Q: Which surface of the target does this binder cover? The target is a MoaD/ThiS family protein from unclassified Candidatus Bathyarchaeota, and the design is a 63-residue minibinder.

Target sequence: MKTINVKVKFIGIFKGALGGGEASIKLKEESPLRELIRELAKLSPRLGHMLIDPELGDPRPNAVILVNGMEITILNGLDTRMRNGDEVVLIPVTHGG

Starting binder: SRVEAIKAQFYREAGDNLEALRDRPHYPRYVRLFQRLYDAVEEMDDEDDLEVLLEIRRRIARQ

Here is the predicted structure of the unmutated complex.
């Protein structure tokens, strides 16, 4: 099983959660974006709390998410498949909604 | 300040971008996305983060 590396860039309130503005995350080849989100929440429970709406279990109400500069609603949402060298950007939005 | 100048540039350019995107498929999605980016920009005080947001909006407008 091949693994891939995905670069994640954080801005705003997300930056402090992993000690920096950027992290490299290892995933199994073809992992969906939701698995990346799950891995981030494991590495930083604080980030998971800020990012994932506890009622919905969904990061999208609290963040704009881009994969290689494309917002995920243009792609496959949380089912978007990750590839080696992908760049994901997480932009905090204040919700409410 | 430079933070305020970047925010003003974001707001000014976002209006122009949405107008240029009016005839694109999924225009309502771009409107909603830009509204969410406006909210992020309003809360942002970091110059580097604001530059990232400005570039992201420009990239989205080109897609």
């Amino acid at each position: 099983m091949k693994t891939i590396n995905v670069k994640v860039k954080f801005i705003g309130i997300f930056k402090g959660a992993l000690g920096g503005g950027e992290a490299s995350i290892k995933l199994k080849e073809e992992s969906p974006l939701r698995e990346l989100i799950r891995e981030l929440a494991k590495l930083s429970p604080r980030l998971g709390h800020m990012l994932i709406d506890p009622e919905l279990g969904d990061p999208r109400p609290n963040a704009v998410i881009l994969v290689n500069g494309m917002e995920i609603t243009i792609l496959n949402g949380l089912d978007t498949r990750m590839r080696n060298g992908d760049e994901v950007v997480l932009i905090p939005v204040t919700h409410g909604g | 300040s430079r933070v305020e100048a970047i925010k003003a540039q974001f707001y000014r350019e976002a209006g122009d971008n949405l107008e240029a995107l009016r005839d694109r498929p999924h225009y309502p999605r771009y409107v909603r996305l830009f509204q969410r980016l406006y909210d992020a920009v309003e809360e942002m005080d970091d110059e580097d983060d604001l530059e990232v947001l400005l570039e992201i909006r420009r990239r989205i407008a080109r897609q």

A: It covers a hydrophobic strand surface formed by target Ile11, Val64, Leu66 and Ile91, bordered by charged residues such as Lys15 and Glu71. The binder's second and third helices lie across it. All structures and outcomes here are computed predictions, untested by experiment.

Q: What do Met44Ser, Ile60Leu and Gln63Ile do to the starting binder?

A: The design underperforms badly in silico. Originally, Met44 touches target Ile11 and Gly12, Ile60 meets target Leu66, and Gln63 hydrogen-bonds to the backbone of target Gly69. The variant cannot be placed reliably, so its contacts are unknown. The start remains the incumbent, the best design so far and the base for new mutations.

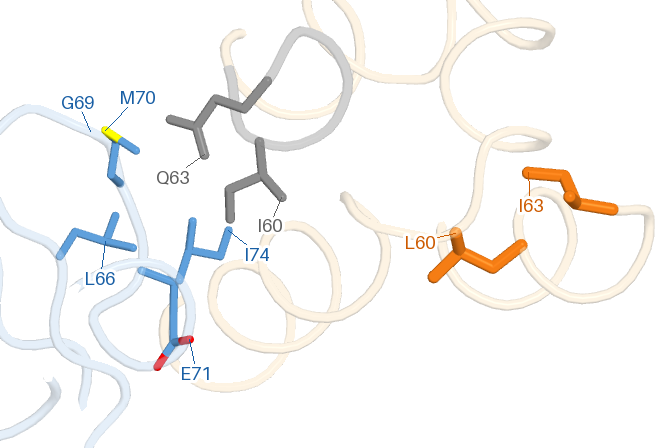
Gln63Ile and Ile60Leu are laid onto the earlier pose near target Leu66, Gly69 and Met70, with old side chains gray, new ones orange and target residues blue. These views use one predicted model apiece and draw its polar contacts as dashes; the text counts only contacts that most of the models share.

Q: What about Leu37Pro, Asp49Gly and Ile56Val?

A: The calculation strongly disfavors them and finds no dependable pose. Leu37 and Ile56 normally cover the hydrophobic strands, while Asp49 forms a salt bridge with target Lys15 and a hydrogen bond to the backbone of target Gly12. Glycine removes that side chain, and proline probably disrupts the second helix.

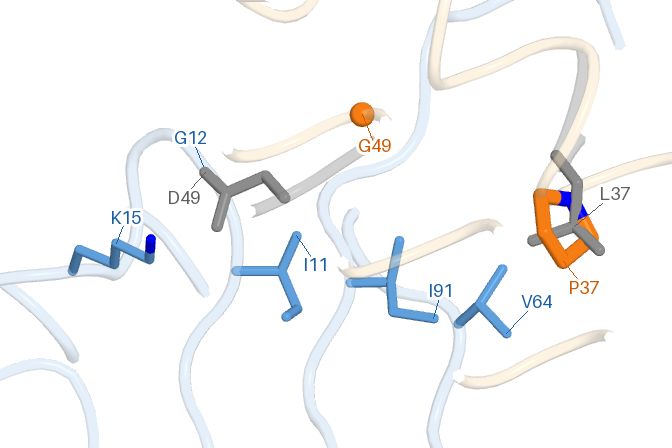
Asp49Gly and Leu37Pro appear with target Gly12, Lys15 and Val64.

Q: And Tyr30Val with Asp49Gln?

A: Binding is predicted to be much weaker, with the placement uncertain. Glutamine lacks the charge that pairs Asp49 with target Lys15, a plausible cause. Tyr30 has no stable target contact, but could matter to the binder's fold.

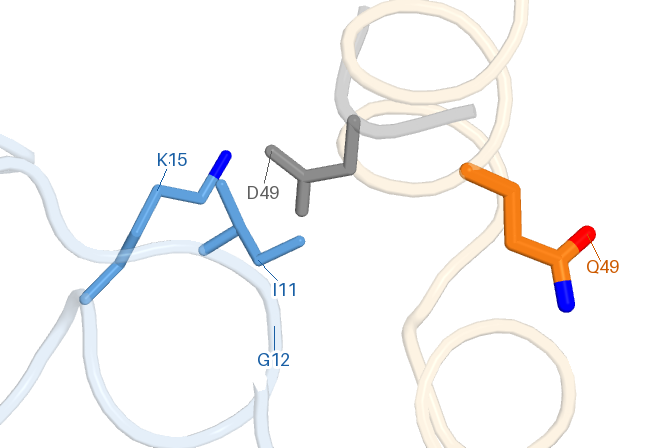
Asp49Gln is overlaid on the earlier pose beside target Ile11, Gly12 and Lys15.

Q: How do Leu33Pro and Leu37Phe fare?

A: The predicted effect is negative. Both leucines rest against target Val64, and the variant has no trustworthy pose. Proline may break the helix, or phenylalanine may crowd the interface.

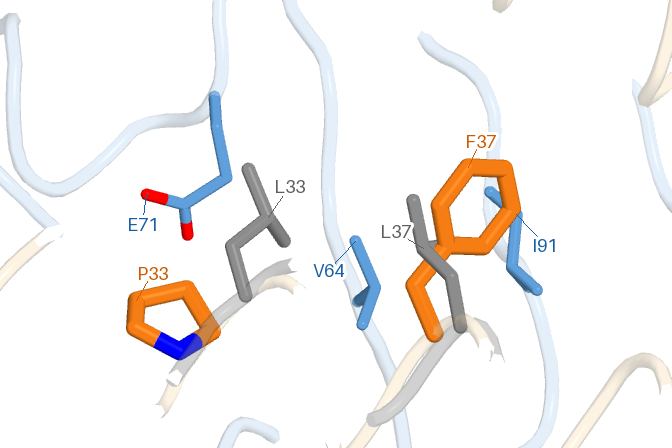
Leu33Pro and Leu37Phe are superimposed on the earlier pose near target Val64, Glu71 and Ile91.

Q: What happens with Arg36His and Asp49Trp?

A: This pair underperforms by a wide margin in silico. Arg36 hydrogen-bonds to the backbone of target Arg60 and Pro61, which histidine may be too short to reach, and tryptophan cannot replace the Asp49 salt bridge. The new contacts are unresolved.

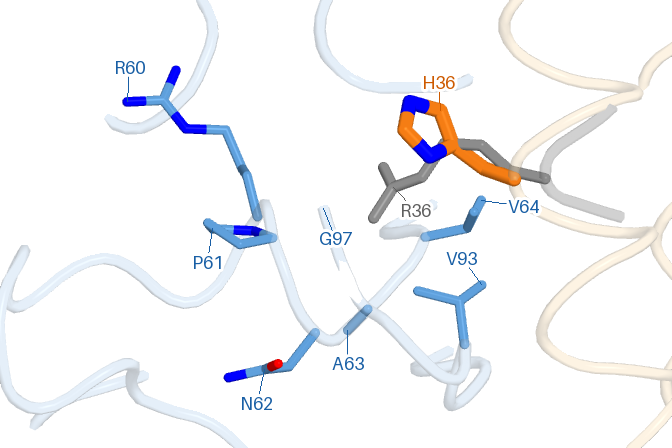
Arg36His is shown with target Arg60, Pro61, Val64 and Val93.

Q: And Ala40Glu with Asp49Glu?

A: The calculation heavily disfavors them, again without a reliable pose. Ala40 grazes target Ile91 and Pro92, where a larger, charged residue probably fits poorly. Glu49 keeps its charge, but its extra length may spoil the geometry.

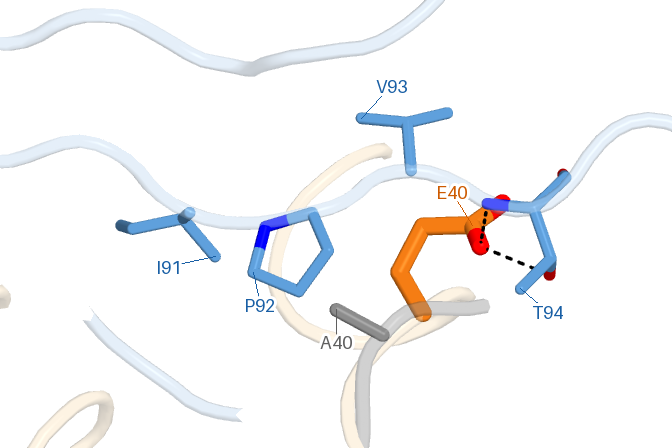
Ala40Glu appears beside target Ile91 and Pro92.

Q: What comes of Glu43Arg and Met44Leu?

A: This design outperforms the start in silico and becomes the incumbent. Leu44 keeps methionine's contact with target Ile11 but not Gly12, and Arg43 touches target Thr94 more lightly than glutamate does. Elsewhere, Tyr30 gains target Ile74, and Ile56 trades target Ile91 for Val89. The less flexible leucine may suit Ile11, but the contacts do not clearly explain the gain.

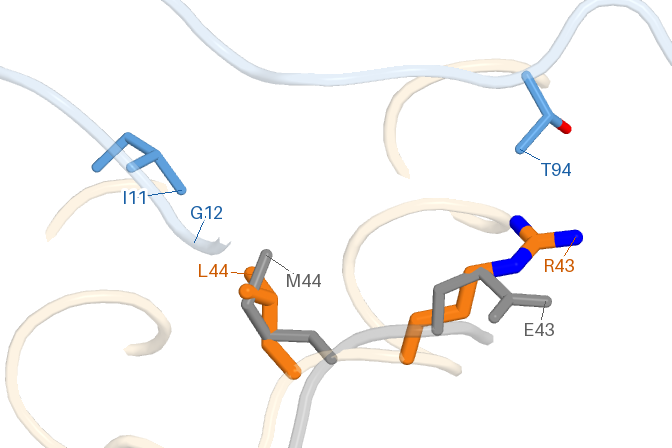
Met44Leu and Glu43Arg are drawn with target Ile11, Gly12 and Thr94.

Q: On that background, what about Tyr30Ser and Arg43Glu?

A: They are predicted to weaken binding. Ser30 loses the tyrosine's contact with target Ile74, while Glu43 settles back against target Thr94. Either the lost ring or the reversed charge could be responsible.

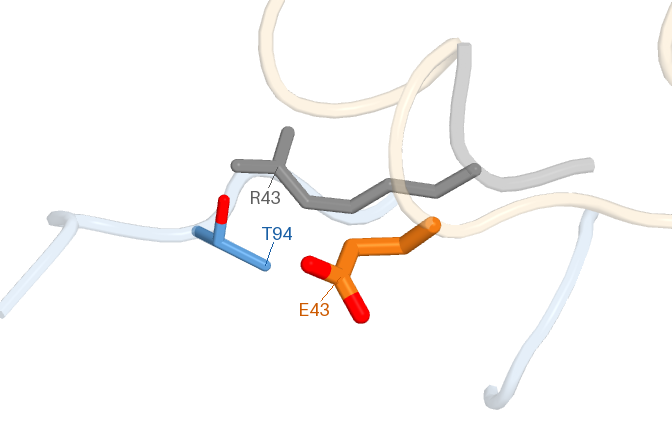
Arg43Glu is shown beside target Thr94.

Q: How about Arg29Tyr, Glu51Arg and Leu53Val?

A: The design is predicted to bind far more tightly, and all three mutations carry forward. Arg29 contacts target Thr73 and bonds to its backbone, whereas Tyr29 lies across target Glu71, Thr73 and Ile74 and hydrogen-bonds to Glu71. Val53 keeps target Ile91 but gives up Ile11, and position 51 has no lasting contact either way. Tyrosine's broad ring and polar tip offer the likeliest explanation, though its effect is not isolated.

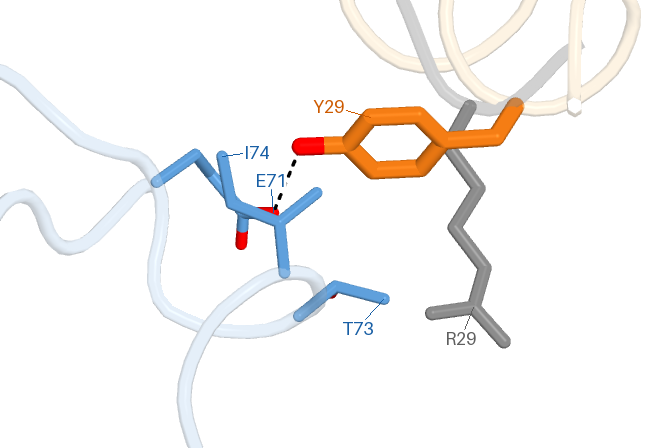
Arg29Tyr appears with target Glu71, Thr73 and Ile74.

Q: What do Tyr29Arg, Arg43Glu and Val53Leu do to this incumbent?

A: The predicted effect is strongly negative. Arg29 reaches target Thr73 and Ile74 but not Glu71, and Glu43 only brushes target Thr94. Leu53 regains target Ile11 without rescuing the design. This fits a role for Tyr29, although three positions revert together.

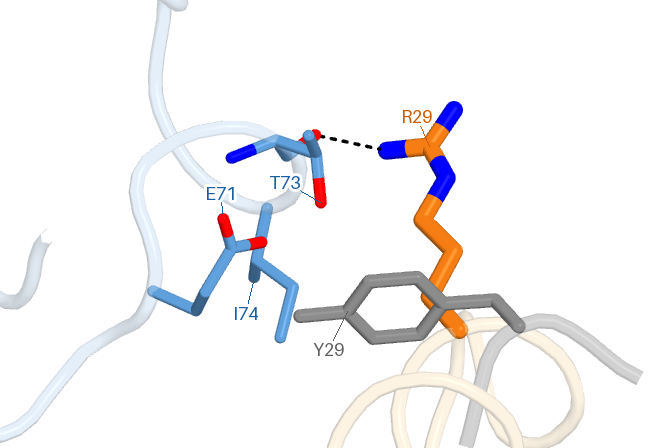
Tyr29Arg is drawn against target Glu71, Thr73 and Ile74.

Q: And Gln35Gly, Ile56Thr and Ile60Thr?

A: They underperform severely in silico. Position 56 leaves target Leu66 and hydrogen-bonds to target Gly69 and Glu87, Thr60 makes only glancing contacts, and position 35 stays off the interface. The binder shifts, and Tyr29 loses target Glu71 and Ile74. The new polar bonds apparently cannot repay those losses.

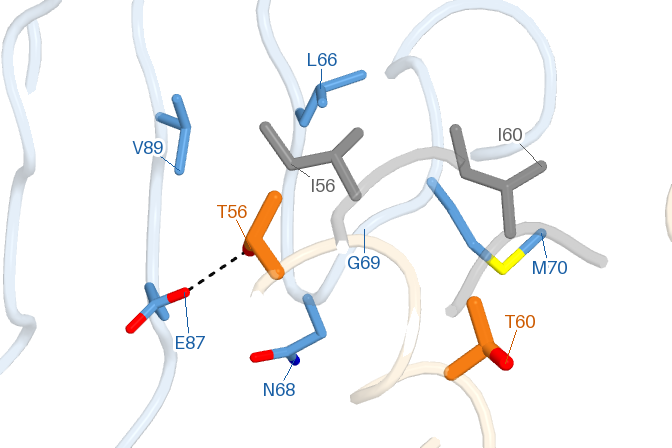
Ile56Thr and Ile60Thr appear near target Leu66, Gly69 and Glu87, with the old binder laid onto the new pose.

Q: What about Arg36Met, Asp46Gln and Gln63Met?

A: Much weaker binding is predicted. Met36 still touches target Val64 and Val93 but cannot make arginine's bond to the backbone of target Arg60. Gln46 loses the aspartate's salt bridge to target Lys15. These losses probably outweigh the contact Met63 makes with target Met70.

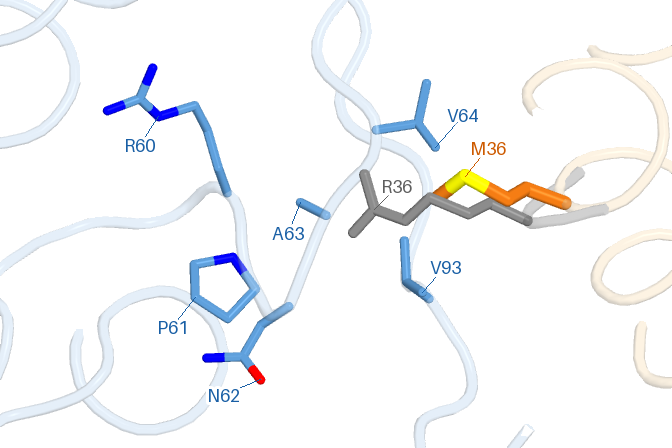
Arg36Met is shown among target Arg60, Val64 and Val93.

Q: How do Tyr29His, Glu42Ala and Val52Phe compare?

A: The calculation disfavors them. His29 covers the same target residues as tyrosine but lacks the hydrogen bond to Glu71. Phe52 adds target Val89 to valine's contacts with Lys9 and Ile11, and position 42 has no regular partner. The missing bond is a plausible cause.

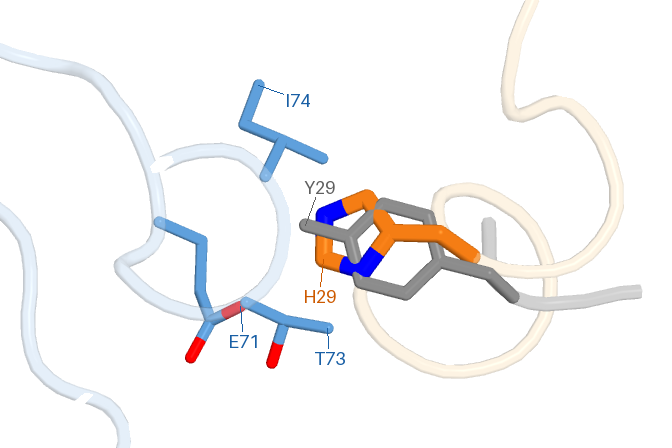
Tyr29His sits beside target Glu71, Thr73 and Ile74.

Q: What follows from Leu37His, Asp39Lys and Ile60Val?

A: The predicted effect is large and negative. His37 stays on target Val64 and adds a bond to the backbone of target Arg60, Lys39 skims target Gly97 instead of Thr94, and Val60 meets target Gly69. The pose moves, separating Tyr29 from target Glu71 and Thr73. A polar residue over the hydrophobic strands may encourage that movement.

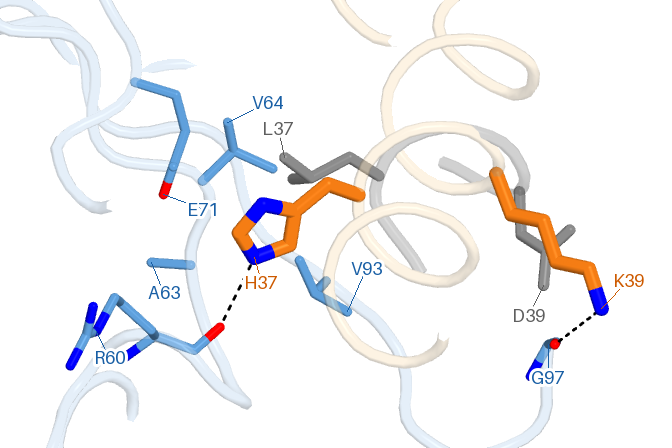
Leu37His and Asp39Lys appear near target Arg60, Val64 and Gly97, with the old binder superimposed on the new pose.

Q: And Asp16Ala with Ile60Thr?

A: This design is strongly disfavored by the calculation. Ile60 only grazes target Leu66 and Gly69, whereas Thr60 hydrogen-bonds to the backbone of target Asn68 and Gly69. The binder shifts and Tyr29 again loses Glu71. Threonine may favor a competing placement, though Asp16Ala, off the interface, could act through the fold.

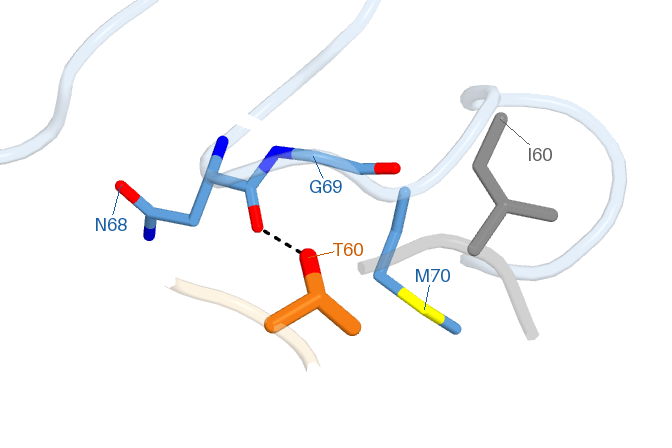
Ile60Thr is shown by target Asn68, Gly69 and Met70, with the old binder overlaid on the new pose.

Q: What do Leu33Tyr, Leu44Gln and Gln63Phe give?

A: They are predicted to make binding far weaker. Position 33 trades target Val64 for Thr73, Gln44 sets a polar side chain against target Ile11, and Phe63 reaches target Met70. In the shifted pose, Tyr29 loses target Glu71 and Ile74, perhaps displaced by the bulkier Tyr33.

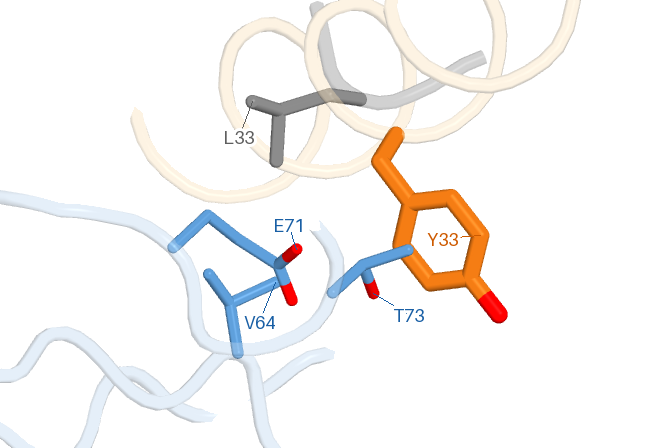
Leu33Tyr is drawn with target Val64, Glu71 and Thr73.

Q: How about Tyr29Trp, Leu44Tyr and Asp46Leu?

A: The design greatly underperforms in silico. Trp29 retains only target Thr73, and Leu46 forfeits the salt bridge to target Lys15. Tyr44 keeps target Ile11 and gains a bond to the backbone of target Pro92, seemingly too little to compensate.

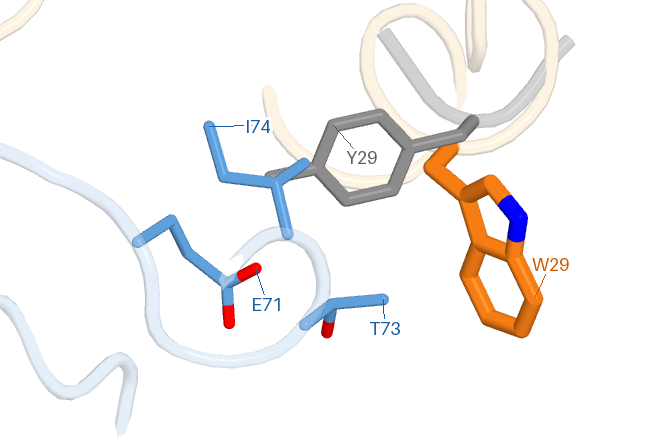
Tyr29Trp appears alongside target Glu71, Thr73 and Ile74.

Q: And His26Met with Ile56Thr?

A: The predicted effect is negative. Neither residue at position 26 holds a target contact. Thr56 again abandons target Leu66 for Gly69, Glu87 and Val89, and Tyr29 loses Glu71 as the binder moves. The recurrence suggests that Ile56 helps hold the pose.

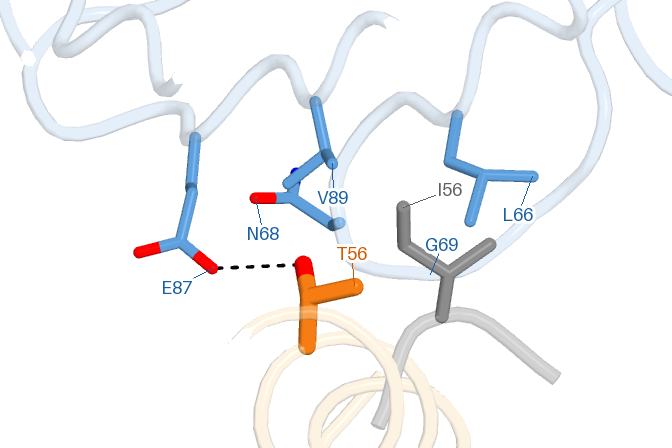
Ile56Thr is shown near target Leu66, Gly69, Glu87 and Val89, with the old binder placed on the new pose.

Q: What about Arg36Met with Asp49Glu?

A: This design is predicted to bind much more weakly and has no dependable placement. Methionine cannot supply the Arg36 bond to target Arg60, and glutamate may be too long for the Asp49 site by target Gly12 and Lys15.

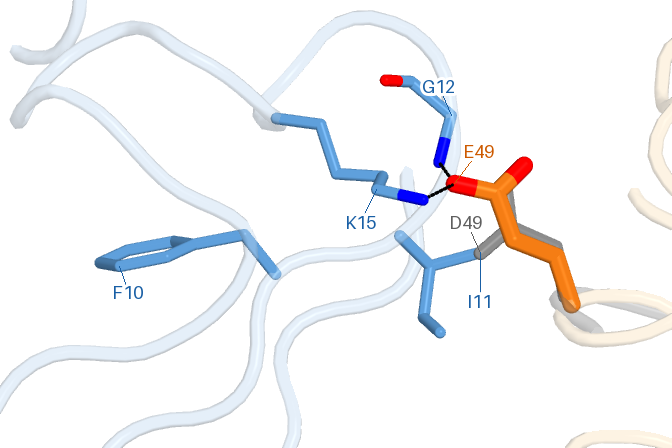
Asp49Glu is drawn with target Phe10, Ile11, Gly12 and Lys15.

Q: Which design is best overall?

A: It is the incumbent carrying Arg29Tyr, Glu43Arg, Met44Leu, Glu51Arg and Leu53Val. It far outperforms the start in silico, and its interface is predicted with confidence.

Final binder: SRVEAIKAQFYREAGDNLEALRDRPHYPYYVRLFQRLYDAVERLDDEDDLRVVLEIRRRIARQ

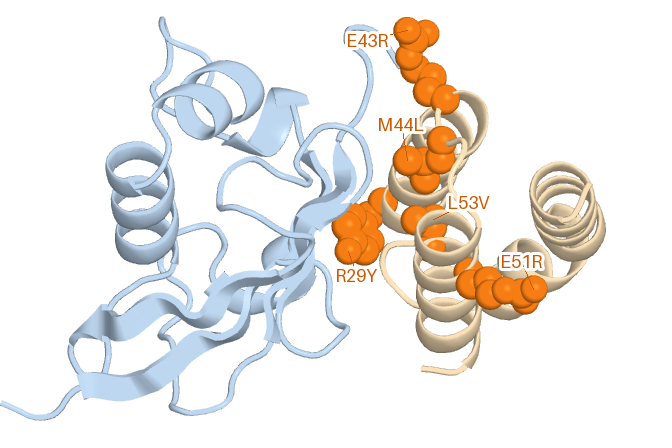
The final complex shows the target in pale blue and the binder in pale orange, with side chains that differ from the start as orange spheres.

Q: So what does this target want from a binder?

A: The predictions favor an aliphatic center: binder Leu33 and Leu37 on target Val64, Leu44 and Val52 on target Ile11, Val53 on target Ile91, and Ile56 on target Leu66. Around it they favor specific polar partners: Tyr29 bonding to target Glu71, Arg36 reaching the backbone of target Arg60, and Asp46 and Asp49 pairing with target Lys15.

They disfavor designs with proline in the second helix, polar replacements in the center, or any tested substitute for Asp49, even glutamate. Threonine at binder position 56 or 60 brings new hydrogen bonds, but in shifted poses that part Tyr29 from Glu71. Because the mutations come in groups, each single-position preference remains an inference.